Substitutions in a minibinder against maltose O-acetyltransferase

The starting design was a helical minibinder of 88 residues, set against a maltose O-acetyltransferase from Actinomycetes, possibly just one domain of it. The structures are computed rather than measured, as are the binding changes, which reflect how a model judged each variant's interface.

Target: MLAGELYRADDPELQAGLRRAAELQRRFNDGGDPAVLRELLGSVGEDAEVRPPLYVDYGSHVTIGPRAFLNYGAVLLDVAPITIGADAQIGPGVQLLTPTHPLDARLRDKWEAAEPITLHDNVWLGGG

Starting binder: SQERREKVQEVMELSIEIIVAIITMEATVEEAREVAQEIKERLREVVDPDDEELREVVEALEEAMESGDLPELRNALIWAYELAWRNQ

The binder sat mainly on its first and fourth helices. Ile16, Val20, Ile23 and Thr24 of helix 1 lay across the target's strands, between them covering Tyr55, Val75, Gln95 and Leu97. Binder Thr24 also reached the target helix bearing Gln25 and Arg26, and Met25, in the following loop, rested on target Arg19 and Ala22.

From helix 4, Arg74 formed salt bridges with target Asp57 and Glu112, and Asn75 hydrogen-bonded to that same glutamate. Binder Ile78 lay on target Leu77 and Pro99, binder Trp79 on target His101 and Arg108, and binder Tyr81 on target Leu97, with a hydrogen bond to Gln95. Helix 3 contributed Glu59 and Glu63, both paired with target Arg108.

Step 1. T24I/N75K scored level with the starting design, which remained the running best. Binder Ile24 kept threonine's contacts, suggesting that the hydroxyl was dispensable. Binder Lys75 traded a hydrogen bond to target Glu112 for backbone-mediated bonds with His101 and Arg108. Any gain may have been offset as binder Ile23 left target Tyr55 and binder Glu59 lost its salt bridge.

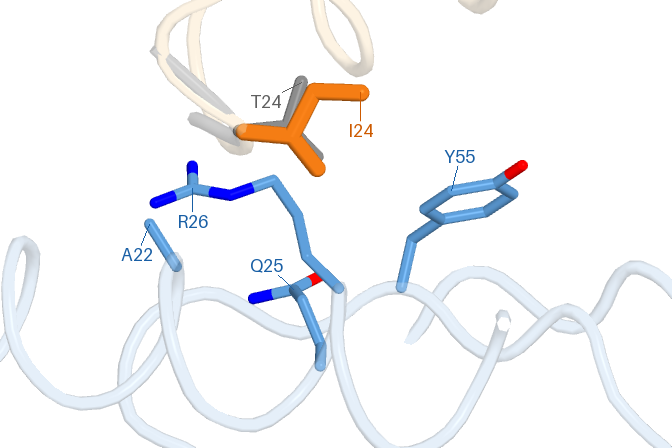
T24I near target Gln25, Arg26 and Tyr55, with the old side chain gray, the new one orange and target residues blue. Throughout, dashed lines are the polar contacts of just the one model drawn; the discussion ignores those that don't recur across predictions.

Step 2. R74M/W79E was predicted to weaken binding severely, and the binder could no longer be placed reliably. Methionine cannot replace arginine's salt bridges to target Asp57 and Glu112, while glutamate offers a charge where a broad ring had covered target His101. Either loss could have been responsible.

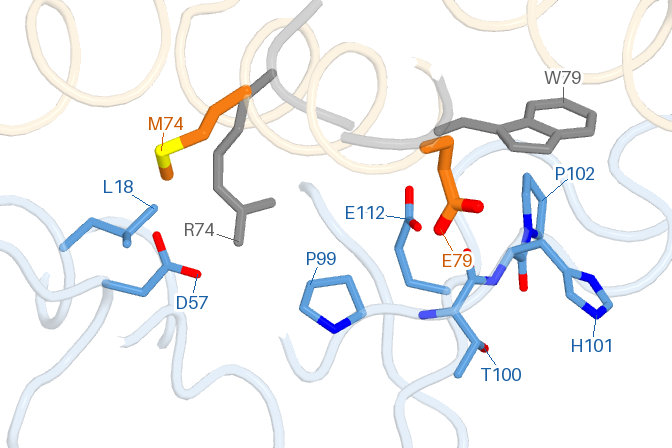
R74M/W79E with target Asp57, His101 and Glu112.

Step 3. I16N/V20W scored far below the running best, with no dependable binding mode. Asparagine put a polar group where isoleucine had met target Gln95 and Leu97, and tryptophan was plausibly too large for valine's place against target Tyr55 and Val75.

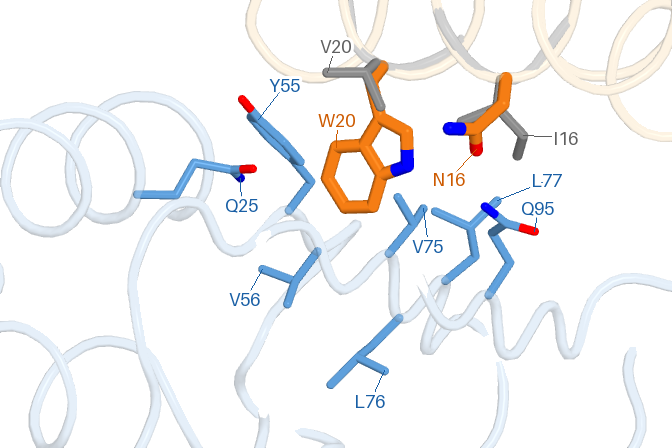
I16N/V20W laid onto the earlier pose, near target Tyr55, Val75 and Gln95.

Step 4. V20Y/E72A was expected to hurt badly and also left the placement uncertain. Binder Glu72 had only grazed target Lys110, so I suspect the second large ring at position 20, though the pair cannot be separated.

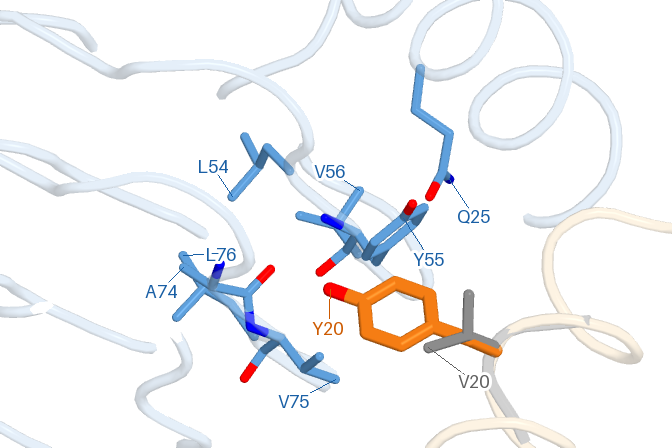
V20Y laid onto the earlier pose, beside target Tyr55 and Val75.

Step 5. I23V/E26R came in below the running best. The shorter binder Val23 gave up firm contact with target Tyr55 and only brushed nearby residues. Binder Glu26 had lain lightly against target Arg26; reversing its charge removed that contact and may have introduced repulsion.

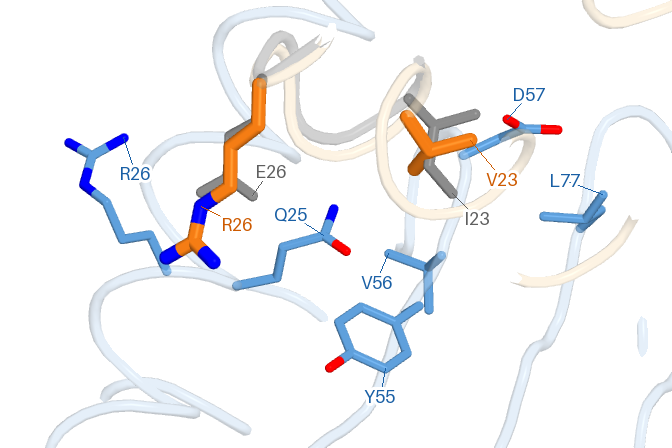
I23V/E26R with target Arg26, Tyr55 and Asp57.

Step 6. V20Y/Y81H was predicted to be harmful, and the model settled on no convincing arrangement. Besides the likely crowding at binder position 20, histidine may have been too short to reproduce tyrosine's hydrogen bond to target Gln95 and its cover of Leu97.

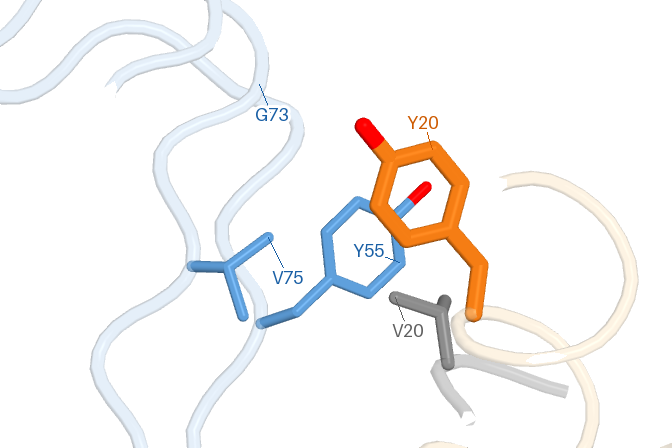
V20Y beside target Tyr55, Gly73 and Val75.

Step 7. I78V/W85Q was predicted to strengthen binding and became the running best. Binder Val78 touched target Leu77 and Pro99 more lightly than isoleucine had, and neither residue at binder position 85 made a lasting contact. Binder Trp79 gained a hydrogen bond to target His101, while binder Glu59 lost its bridge to target Arg108. A smaller side chain may have let helix 4 settle differently, but the contacts do not establish which substitution helped.

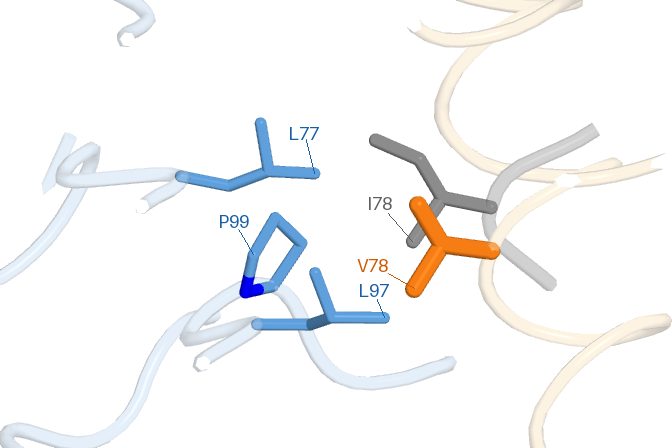
I78V among target Leu77, Leu97 and Pro99.

Step 8. I23Q/M25G scored far below the new running best. Binder Gln23 exchanged nonpolar contact with target Tyr55 for a hydrogen bond to the Val56 backbone. Glycine abandoned the patch of target Leu18, Arg19 and Ala22 that methionine had covered, and binder Trp79 lost its hydrogen bond. One new polar contact was apparently poor compensation for so much exposed surface.

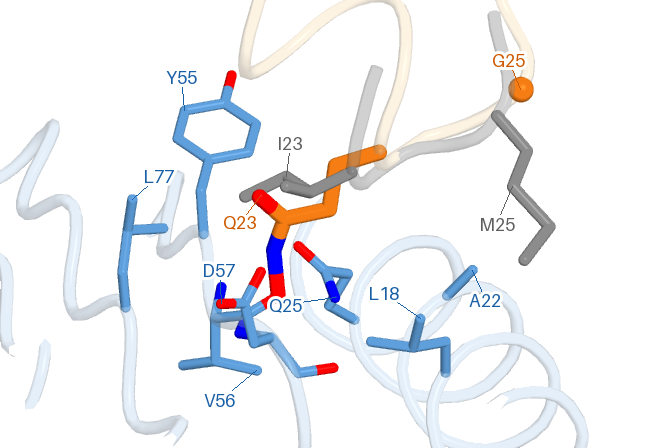
I23Q/M25G with target Leu18, Ala22, Tyr55 and Val56.

Step 9. V20W/W79N was expected to hurt greatly, and no trustworthy complex emerged. It brought bulk back to binder position 20 and removed the indole that both lay on and hydrogen-bonded to target His101. Asparagine can donate a hydrogen bond, but has much less reach and surface.

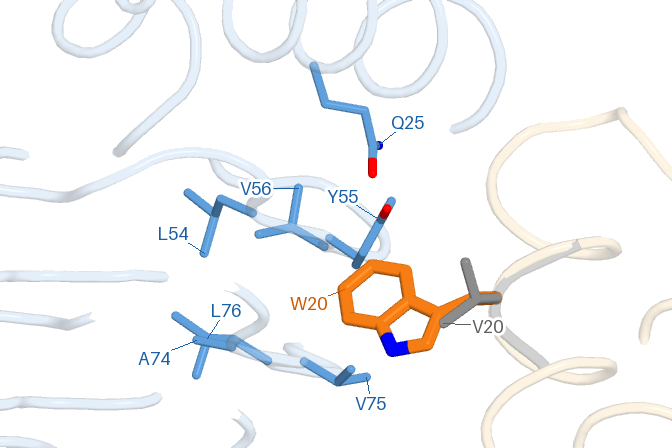
V20W laid onto the earlier pose, near target Tyr55 and Val75.

Step 10. I16T/Y81S was predicted to weaken binding. Binder Thr16 hydrogen-bonded to target Gln95 where isoleucine had pressed against it, but binder Ser81 fell short of both Gln95 and Leu97. The bond from binder Trp79 to target His101 also disappeared. A hydroxyl without tyrosine's ring to carry it seemed insufficient.

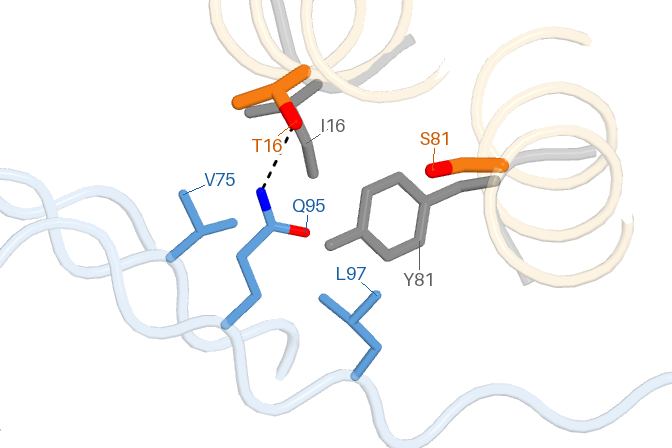
I16T/Y81S with target Val75, Gln95 and Leu97.

Step 11. I16W/N75E fell far below the running best and could not be positioned with confidence. Tryptophan may have crowded target Gln95, and the glutamate replaced a neutral residue lying against target Glu112, inviting repulsion.

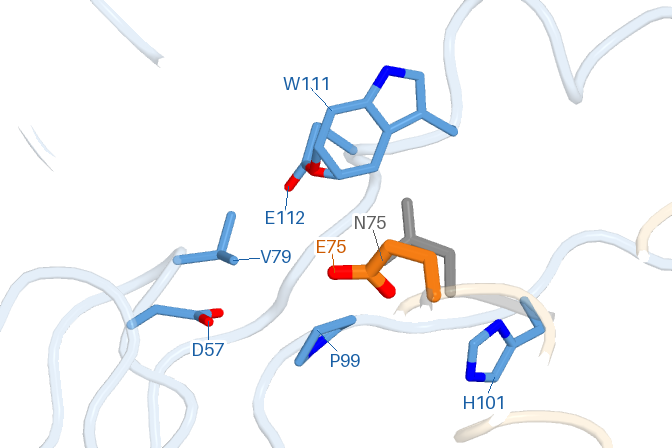
N75E near target Asp57, His101 and Glu112.

Step 12. R74Q/E82G was predicted to be very harmful, leaving the binding mode unresolved. As in step 2, the binder lost the positive charge facing target Asp57. Binder Glu82 had made only glancing contacts, but glycine could also have destabilized helix 4.

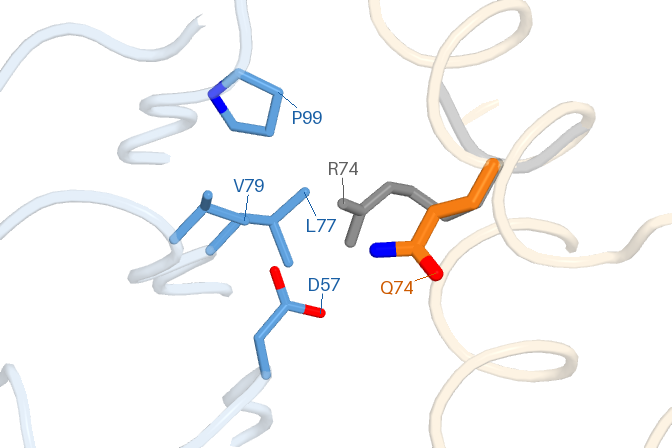
R74Q laid onto the earlier pose, near target Asp57, Leu77 and Pro99.

Step 13. I23R/E82L scored far below the running best. Binder Arg23 left target Tyr55 for Leu18 and a salt bridge with Asp57, while binder Leu82 met target Thr100. The whole binder shifted, picking up some contacts but losing the hold of its Met25 on target Arg19 and Ala22, along with its hydrogen bond to His101. The new salt bridge may have come at the cost of the original fit.

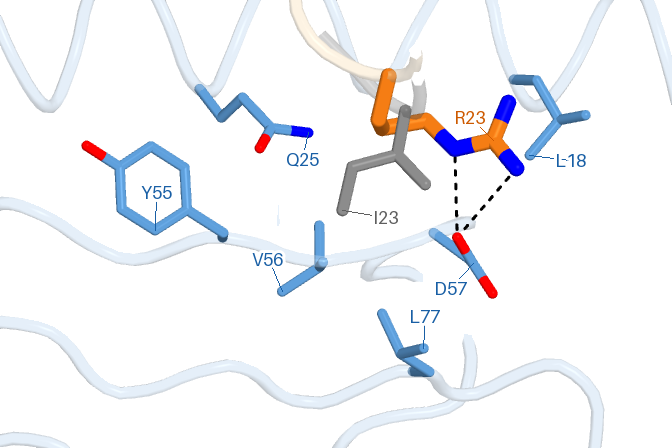
I23R with target Leu18, Tyr55 and Asp57.

Step 14. I23V/N75S was expected to help, and it was carried forward as the running best. Both side chains shrank and eased off the target, Val23 from Tyr55 and Ser75 from Glu112. Meanwhile binder Ile19 came to rest on target Leu77, and binder Arg74 regained its salt bridge to target Glu112, perhaps because there was now room. Since I23V was also part of the poorer variant in step 5, its worth may depend on the substitutions around it.

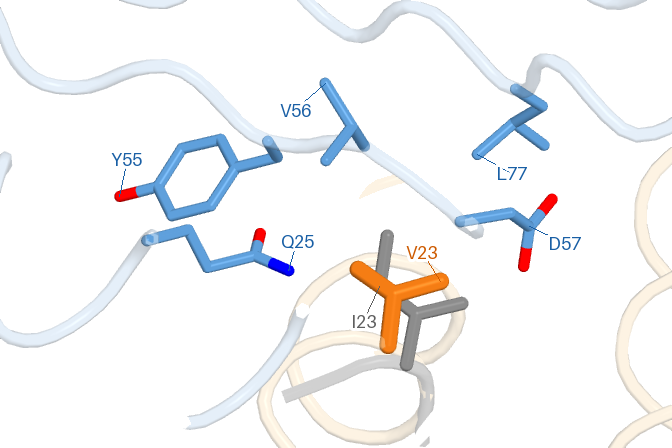
I23V beside target Tyr55, Asp57 and Leu77.

Step 15. V20I/V78P was predicted to weaken binding. Both new side chains added contacts: Ile20 reached target Val75 as well as Tyr55, and Pro78 reached target Pro99 as well as Leu97. These do not explain the decline, though proline lacks the backbone NH that a helix needs and may have strained helix 4.

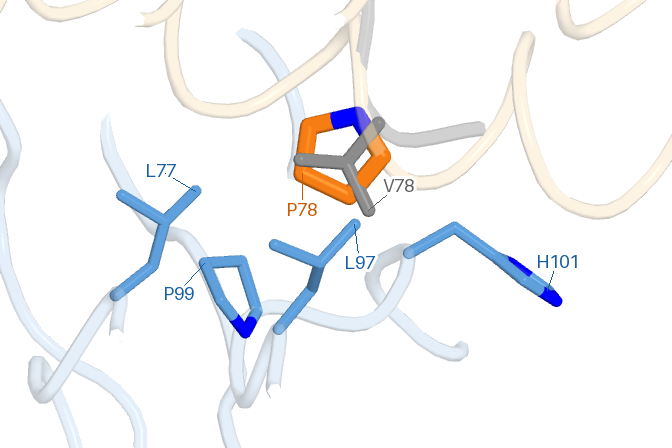
V78P among target Leu77, Leu97 and Pro99.

Step 16. T24S/E82Q was predicted to be harmless but no improvement, so it was not kept. Binder Ser24 preserved the backbone hydrogen bond with target Arg26 but lost touch with Gln25 and Tyr55. Binder Gln82 bonded to the backbone of target Pro99, possibly balancing this and the contacts that binder Ile19 and Pro71 lost with target Leu77 and Leu18.

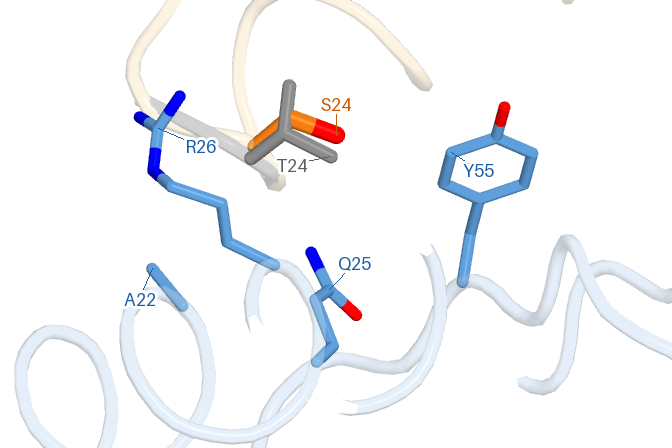
T24S near target Gln25, Arg26 and Tyr55.

Step 17. I19F/D69M scored far below the running best. Binder Phe19 spread from target Leu77 onto Leu97, and binder Val23 gained contacts too. Against that, binder Pro71 left target Leu18, and binder position 69 lost its faint contact with target Ala9. Such small losses hardly account for the drop, although the ring may have been too bulky to seat comfortably.

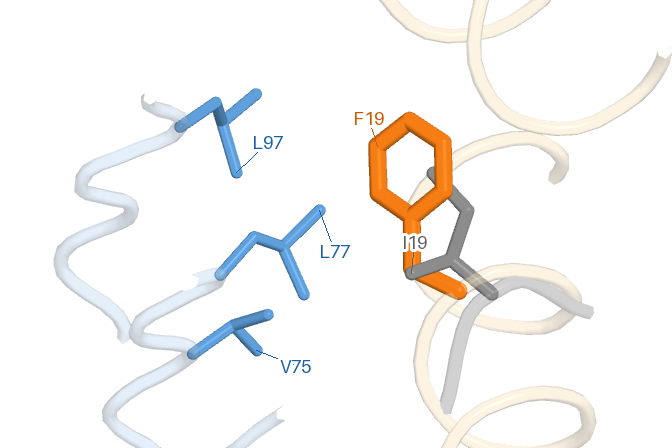
I19F with target Val75, Leu77 and Leu97.

Step 18. T24I/A60E was expected to hurt. Binder Ile24 again kept threonine's contacts, whereas binder Glu60 brought a negative charge close to target Glu112. Binder Ile19 and Pro71 slipped off target Leu77 and Leu18, and gains elsewhere, including a bridge from binder Glu56 to target Arg108, did not compensate. With T24I apparently tolerated in step 1, repulsion is the likelier cause.

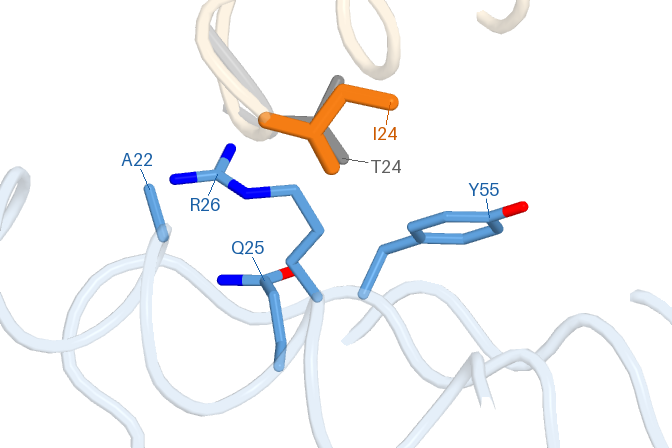
T24I beside target Ala22, Gln25, Arg26 and Tyr55.

The best design overall came from step 14 and carried I23V/N75S/I78V/W85Q. It scored far above the start, with a confidently predicted interface.

Final binder: SQERREKVQEVMELSIEIIVAIVTMEATVEEAREVAQEIKERLREVVDPDDEELREVVEALEEAMESGDLPELRSALVWAYELAQRNQ

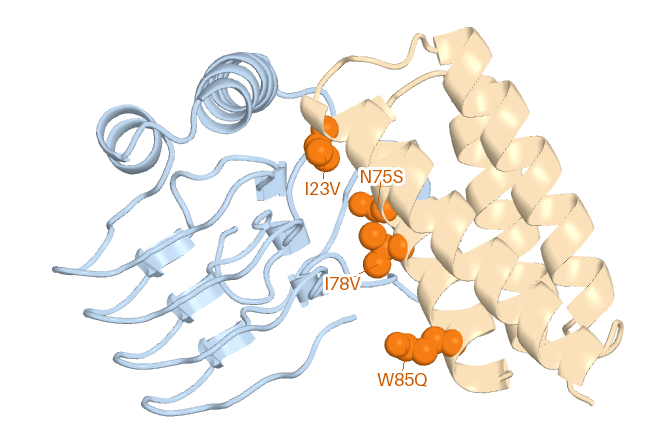
The final complex, with the target pale blue, the binder pale orange and side chains that differ from the start as orange spheres.

For this target, the predictions favor modest aliphatic side chains along helix 1: binder Ile16 on target Gln95, Ile19 on Leu77 and Val20 on Tyr55. Binder position 24 kept its backbone hydrogen bond to target Arg26 with threonine, serine or isoleucine, while binder Met25 and Pro71 supplied nonpolar cover around target Leu18. On helix 4, they favor a positive Arg74 facing target Asp57 and Glu112, an aromatic Trp79 on target His101, and Tyr81 reaching target Gln95 and Leu97. Small residues at binder positions 23, 75 and 78 suited this arrangement, although every substitution was judged as part of a pair.

The predictions argue against large rings at binder positions 16, 19 and 20, long polar side chains at 23, glycine at 25, new acidic residues near target Glu112, and proline or glycine within helix 4. Extra contacts alone were a poor guide, as both predicted improvements came with smaller side chains.